# Designing an antibody Fv against a Bradyrhizobium response regulator

The target is a response regulator from an unclassified Bradyrhizobium, possibly a single domain of it: MNEAIAVLVVDDDTSIQSIVEETLSDGGFSPTVASTGEEAAILLNANSYRAIVIDVAFGRDRVRGWSVARRARAFNPALPVIYITGGNADEWAVEGVPNSILLTKPFVPTQLVTVVSQLLNAGPGPIAPETAR

The starting Fv, numbered sequentially along each chain: VH: DVQLQESGPSLVKPSQTLSLTCSVTGDSISRGAWSWIRKFPGNRLEYMGYVLSARITYYNPSLKSRISITRDTSKNQYYLDLNSVTTEDTATYYCANGVIDYWGQGTLVTVSA VL: DIVLTQSPATLSVTPGNSVSLSCRASQSVGKFLHWYQQKSHESPRLLIKYASTLVSGIPSRFRGRGRGTRFRLSINSVETEDFGMYFCQQFKELPLTFGGGTKLEIK

Structure prediction before any mutation:
């Protein structure tokens, strides 16, 4: 009914989908999986999500991963966005939405729960100081 | 072609703070997680924690009241501070990225009076 | 914390022979396990990722297998350059944990 925070997961790799879905469920979240950018758009239009996890390179068109996040942020500018990538780290600096997180593959599954929780609690921008030495 | 290089003192006195720097080339520390690991005499490895893009951190509960990991993206460096050290903190300290892909060469830190 | 137990602690082998090293997890880590090699005075070198995927540039005589709680690293026809420490590492959960290692030494 309530209690479980809805998270949209956008990834077409079924093994990654299963791991992420299981991990988020075990962490107390309510994940919904979209395998295409079109599915993600339909779900975003019909539902409110508290965070979105996007594999940047789902399908053949890496542009779709970036555009899904921008579309989601158009309706919720503060939406927490976590990108997952196997090889698109260079593009994240240019294409990633502000205050997003990039996790590189391989990643620790339980790390994802921690990151989502921290982003939901932190709000826009980091709270912890960036320390110069 | 990512390279990580630890720097800092090789000798620290008990009760002081151990402070190390990791300098990174070939990648930006704004991407992904950047970690510290240590190897004790006798070859036991301990994961200490990470700092992630947007300054999200994780610390091993075994160290959580003593450890701080911070970064300076303008210098492409990240840092370890370990407070209140004892001789049991003598170890080779490594910086590393990912889970784990690349390791630094390691720096031996001895805690001795 | 997930405890990784490696056996044997030391393995003596004549070059040319094959060996198998064991890593056992205290709870399931699925395929979220890496194997590393560390020679004296060197940093660890990633050999096998995801329990069974050989890292680019690592000789094909290295093979990893297993899932869940039981894992093995095999080296077919050990070469003199293979002597050193081998350890497993799980990345299913934080903190990351490492096995105690197996020392591969010349017989």

All structures and outcomes here are computed predictions, untested by experiment.

## 1. VL position 93

After VL E93→S, does predicted binding go down? No, it goes up. In CDR-L3, glutamate packs against target T110, while serine only grazes T110 and V108. Shedding an unpaired charge may help, though the contacts do not explain the gain. This becomes the best design so far.

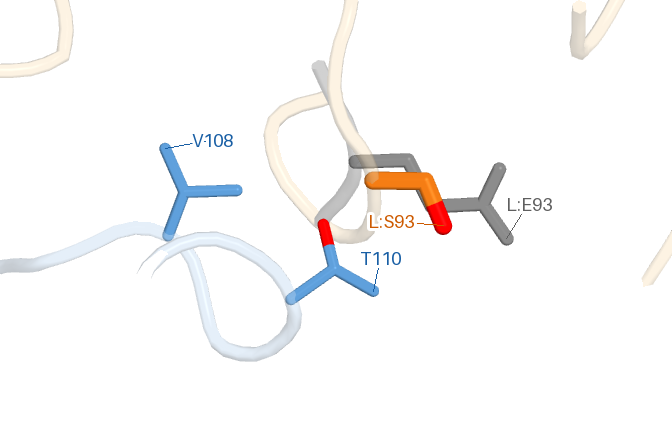
VL E93→S near target V108 and T110, with the old side chain gray, the new one orange and target residues blue. In every panel, a dashed line is a polar contact in that particular model; the description keeps to bonds found in a majority of the models.

## 2. VL position 96

Would VL L96→W disrupt binding? Yes, severely, the prediction says. This CDR-L3 leucine rests on target V108; with tryptophan, no reliable binding arrangement emerges. The large ring probably does not fit, and leucine stays.

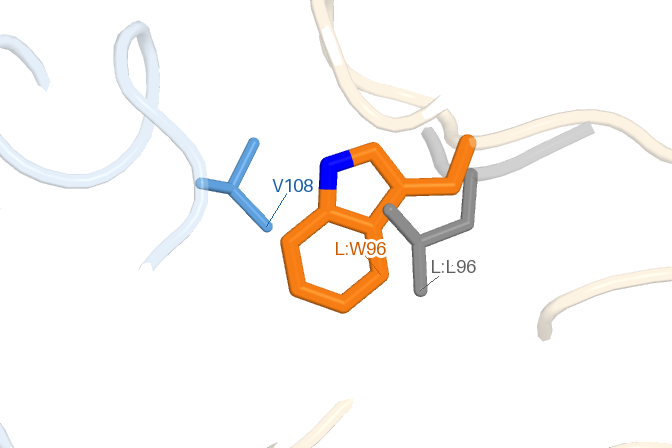
VL L96→W near target V108, with the variant overlaid on the earlier design's pose.

## 3. VH 57 and VL 50, 93 and 94

What is the expected affinity change for VH T57→R + VL Y50→W + VL S93→K + VL L94→T? A decrease. VH R57 keeps the backbone hydrogen bond to target Q118, and the VL 50 ring moves from target P106 to I19 and P109. VL K93 and T94 only brush target T110, and L94's hold on V108 and Q111 is gone. That loss is a plausible cause, but is not isolated here. No edit is kept.

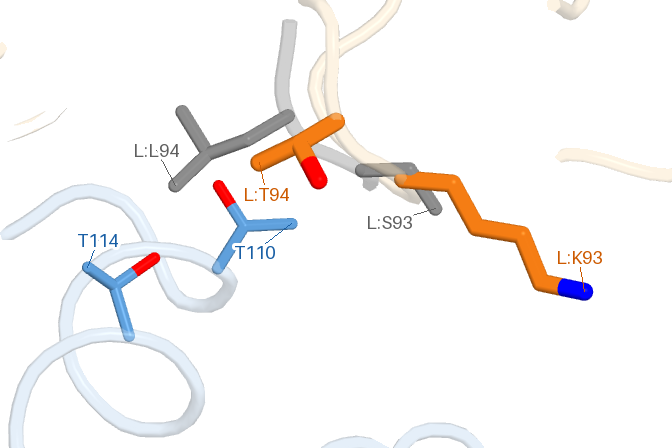
VL L94→T + VL S93→K near target T110 and T114, with the old binder overlaid on the new pose.

## 4. VL position 94

Does predicted binding fall after VL L94→T alone? Yes, sharply. This CDR-L3 leucine packs against target V108 and Q111, and its backbone hydrogen-bonds to T110. Threonine yields no dependable pose, perhaps because it is too short and polar to fill that space. Leucine stays.

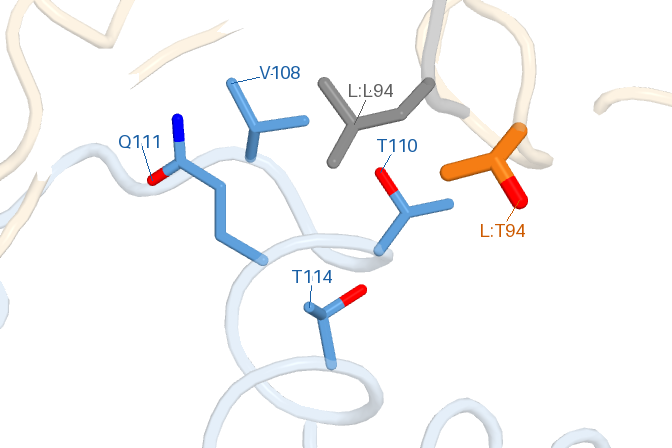
VL L94→T near target V108, T110, Q111 and T114.

## 5. VH 31 and VL 92

Would VH R31→H + VL K92→Y disrupt binding? No, predicted binding looks undisturbed. In CDR-H1, histidine keeps arginine's packing on target A89 and L102 but loses the salt bridge to D90. In CDR-L3, tyrosine retains the backbone bond to target T110 and adds packing on P109. Loss and gain may cancel; neither edit is kept.

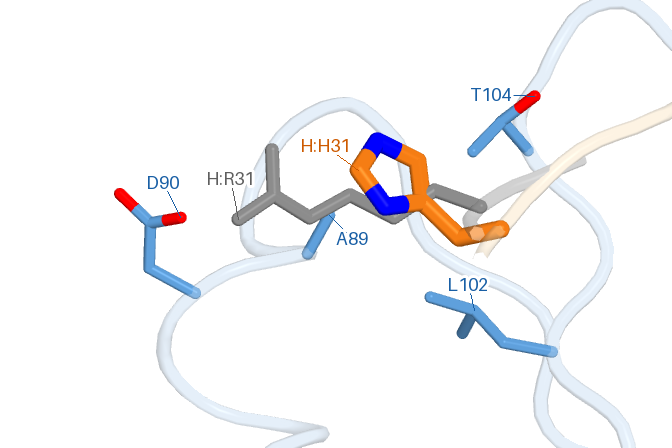
VH R31→H near target A89, D90, L102 and T104.

## 6. VH 101 and VL 94

What affinity change is expected for VH D101→P + VL L94→Y? A large decrease, with no trustworthy pose. VH D101 only skims target P106, whereas VL L94 sits against V108 and Q111. Tyrosine may be too bulky there, or proline may distort CDR-H3. Both are discarded.

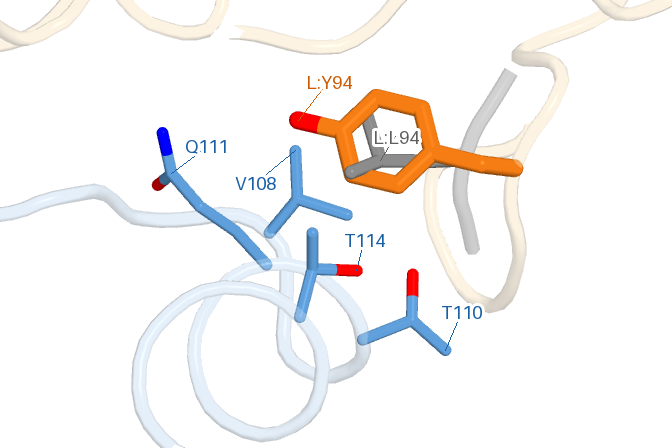
VL L94→Y near target V108, T110, Q111 and T114.

## 7. VH 98 and VL 30

After VH G98→N + VL G30→Y, does predicted binding weaken? No, it strengthens. Neither glycine makes a lasting target contact. Now the CDR-H3 asparagine hydrogen-bonds to target Q111, while the CDR-L1 tyrosine lies against I19 and hydrogen-bonds to E22. These additions seem to outweigh VH V99 losing touch with target V108. Both edits carry forward.

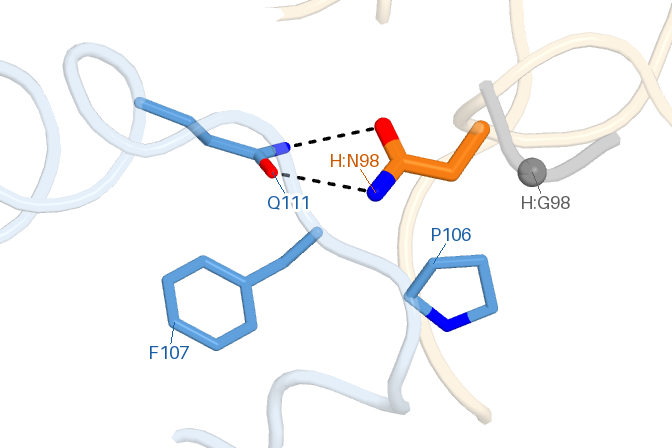
VH G98→N near target P106, F107 and Q111.

## 8. VH 31 and 33, VL 31 and 92

Would VH R31→Y + VH A33→T + VL K31→F + VL K92→L disrupt binding? No, the variant is predicted to enhance it. VH Y31 trades the salt bridge with target D90 for broader packing across A89, W92, L102 and T104. VH T33 hydrogen-bonds to target Q111, which alanine hardly reaches, and VH N98 shifts from Q111 to T104 and the K105 backbone.

VL F31 covers target S15, I16 and I19, where lysine has no steady contact, and VL L92 adds packing on P109. Burying nonpolar surface probably helps, though no single edit can take the credit. All join the best design so far.

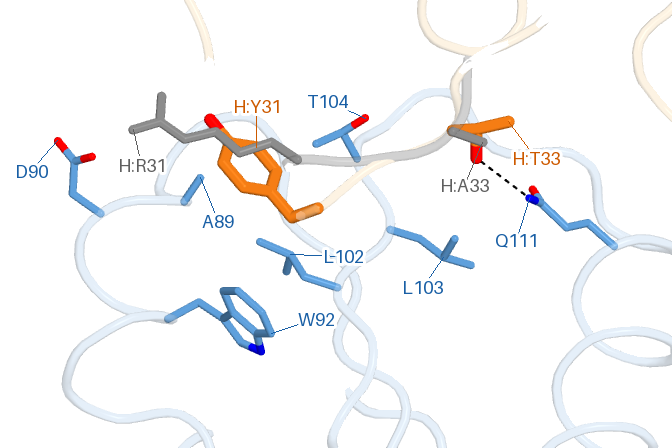
VH R31→Y + VH A33→T near target A89, D90, W92, L102, L103, T104 and Q111.

## 9. VL position 94

How is affinity expected to change with VL L94→K? It drops steeply, and the model finds no convincing pose. Lysine would put a charge where leucine meets target V108 and Q111. Together with the threonine and tyrosine variants, this suggests that both shape and nonpolar character matter. Leucine stays.

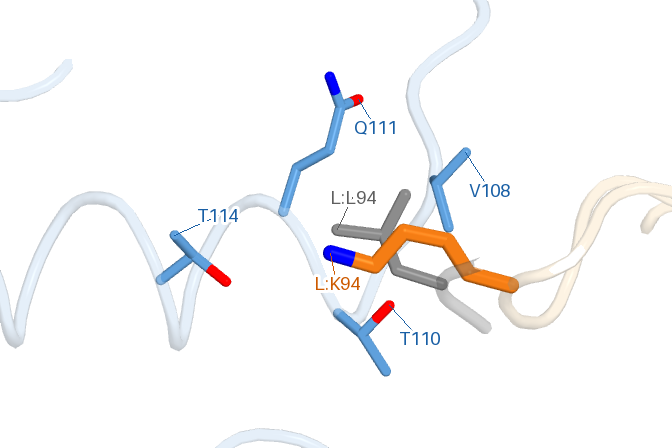
VL L94→K near target V108, T110, Q111 and T114.

## 10. VH 33, 50 and 57, VL 50

Does predicted binding go down after VH T33→V + VH Y50→Q + VH T57→I + VL Y50→I? Yes, it does. Valine lacks threonine's hydroxyl, so the hydrogen bond to target Q111 disappears. Replacing the CDR-H2 and CDR-L2 tyrosines leaves only glancing contact with target Q111 and P106, respectively. VH I57 keeps its backbone bond to target Q118, so the other edits seem likelier causes. None is kept.

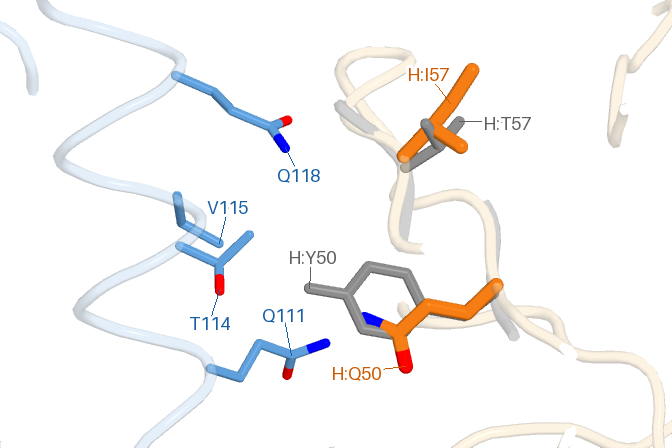
VH T57→I + VH Y50→Q near target Q111, T114, V115 and Q118.

## 11. VH position 55

Would VH R55→L disrupt binding? No, the prediction is about level. The CDR-H2 arginine leans on target A122 and leucine has no persistent contact, so that interaction appears to contribute little. Arginine stays.

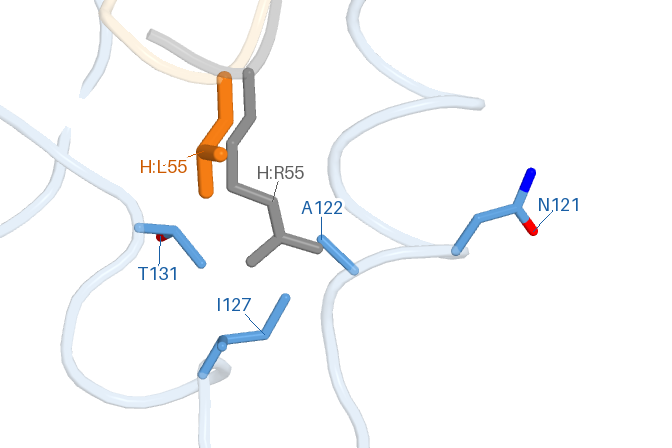
VH R55→L near target N121, A122, I127 and T131.

## 12. VH 31, 50, 56 and 101

What is the expected affinity change for VH Y31→R + VH Y50→Q + VH I56→L + VH D101→L? A large decrease. VH R31 regains the salt bridge to target D90 but gives up W92 and T104, and neighbouring VH G32 loses its backbone bond to target L102. VH Q50 scarcely reaches target Q111, and VH L56 exchanges target V115 and L119 for I101. New packing of VH L101 on target P106 apparently cannot compensate. All are dropped.

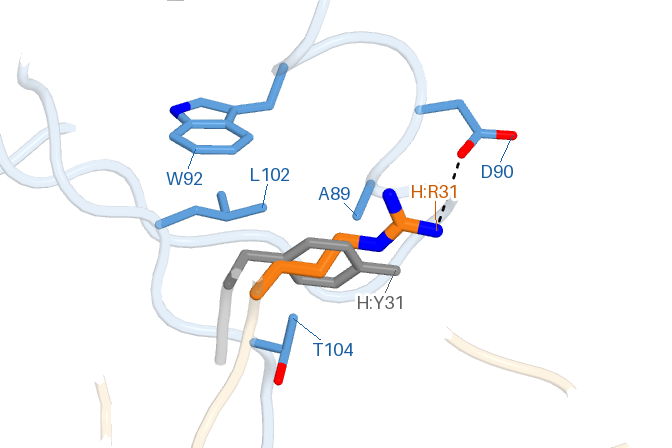
VH Y31→R near target A89, D90, W92, L102 and T104.

## 13. VH 98 and VL 91

After VH N98→S + VL F91→L, is predicted binding lower? Yes. Asparagine's amide hydrogen-bonds to target T104 and the backbone from T104 to P106; the shorter serine loses these bonds. VL L91 still packs on target P106, as phenylalanine does, which points tentatively to the serine as the cause. Neither edit is kept.

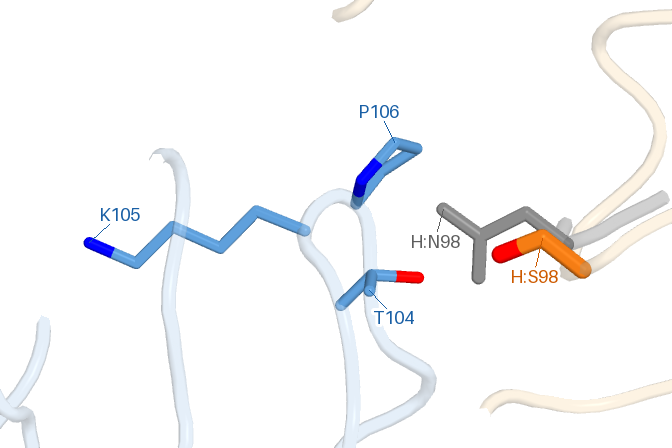
VH N98→S near target T104, K105 and P106.

## 14. VH 31 and 100

Would VH Y31→S + VH I100→L disrupt binding? Yes, it is predicted to weaken. Serine still meets target W92 and L102 but loses tyrosine's reach to A89 and T104. Neither residue at VH 100 steadily touches the target, although nearby VH V99 slips off target V108. The missing ring, a shift in CDR-H3 or both could be responsible. Both edits are set aside.

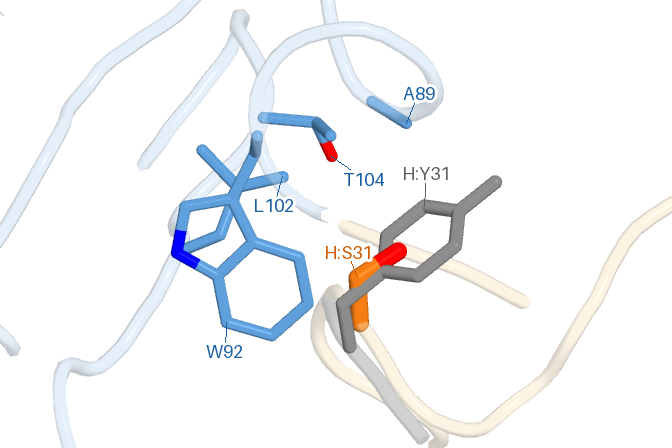
VH Y31→S near target A89, W92, L102 and T104.

## 15. VH 55 and 99, VL 32 and 94

What affinity change is expected for VH R55→K + VH V99→I + VL F32→V + VL L94→K? A large decrease, with no credible pose. The edits alter residues that pack on target A122 (VH R55), P106 to V108 (VH V99), and I19 and P109 (VL F32). Since VL L94→K alone has the same effect, little can be learned about the others. None carries forward.

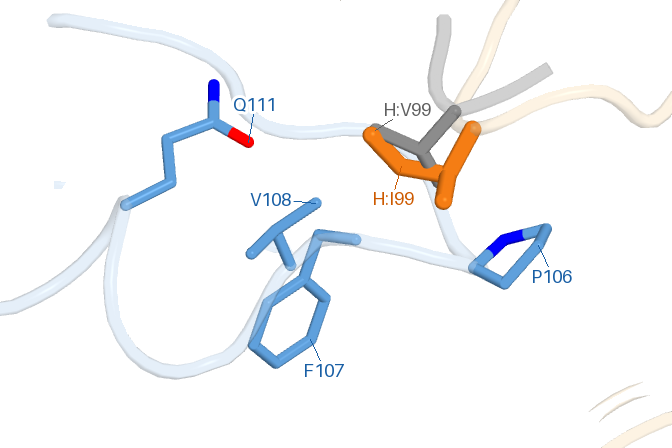
VH V99→I near target P106, F107, V108 and Q111.

## 16. VH position 55

Does predicted binding go down after VH R55→I? No, it stays about level. Like leucine, isoleucine gives up the contact with target A122 at no evident cost, suggesting a tolerant position. Arginine stays.

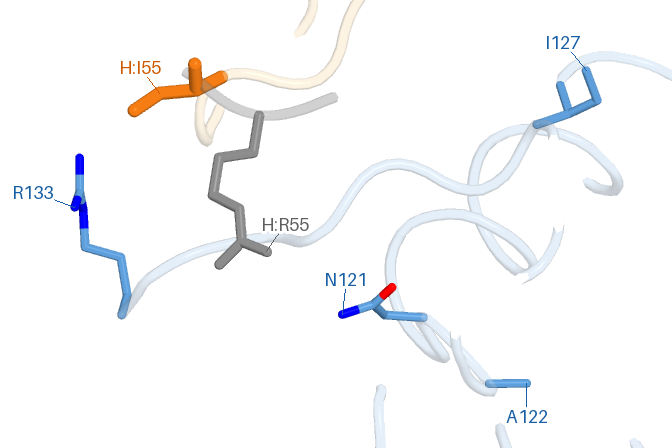
VH R55→I near target N121, A122, I127 and R133.

## What this target wants from a binder

The best design overall is variant 8, which carries VH R31→Y + VH A33→T + VH G98→N + VL G30→Y + VL K31→F + VL K92→L + VL E93→S. It is predicted to bind far better than the start, with a confidently modelled interface.

Its sequence: VH: DVQLQESGPSLVKPSQTLSLTCSVTGDSISYGTWSWIRKFPGNRLEYMGYVLSARITYYNPSLKSRISITRDTSKNQYYLDLNSVTTEDTATYYCANNVIDYWGQGTLVTVSA VL: DIVLTQSPATLSVTPGNSVSLSCRASQSVYFFLHWYQQKSHESPRLLIKYASTLVSGIPSRFRGRGRGTRFRLSINSVETEDFGMYFCQQFLSLPLTFGGGTKLEIK

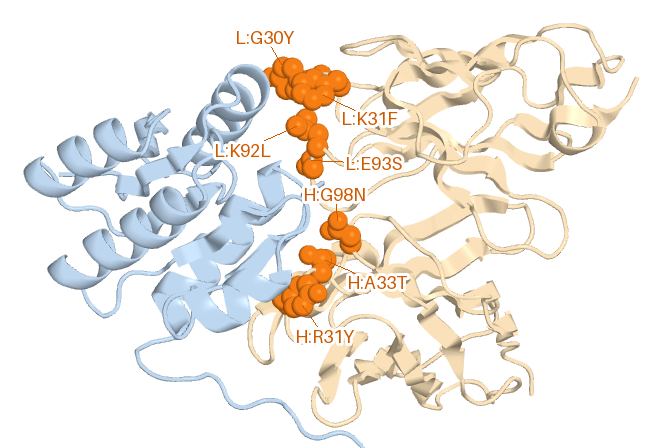
The final complex, with the target pale blue, the binder pale orange and side chains that differ from the start as orange spheres.

The predictions favor close-fitting nonpolar side chains around target P106 to P109: leucines at VL 94 and 96, supported by VH V99, VL L92 and the rings of VL Y50 and F91. They also favor aromatics at VL 30 to 32 over the target helix bearing I19, and tyrosine at VH 31 across target A89, W92, L102 and T104. VH L52 and I56 cover the patch around target V115.

Among polar contacts, they favor an amide at VH 98 for the target's T104 to P106 backbone, and a hydroxyl at VH 33 for target Q111, against which VH Y50 also packs. Many of these preferences rest on combined edits, so they remain inferences. Serine is preferred to glutamate at VL 93, while VH 55 tolerates change.

Above all, the predictions argue against putting a smaller polar, bulkier or charged residue in place of VL L94, and against crowding VL 96 with a large ring.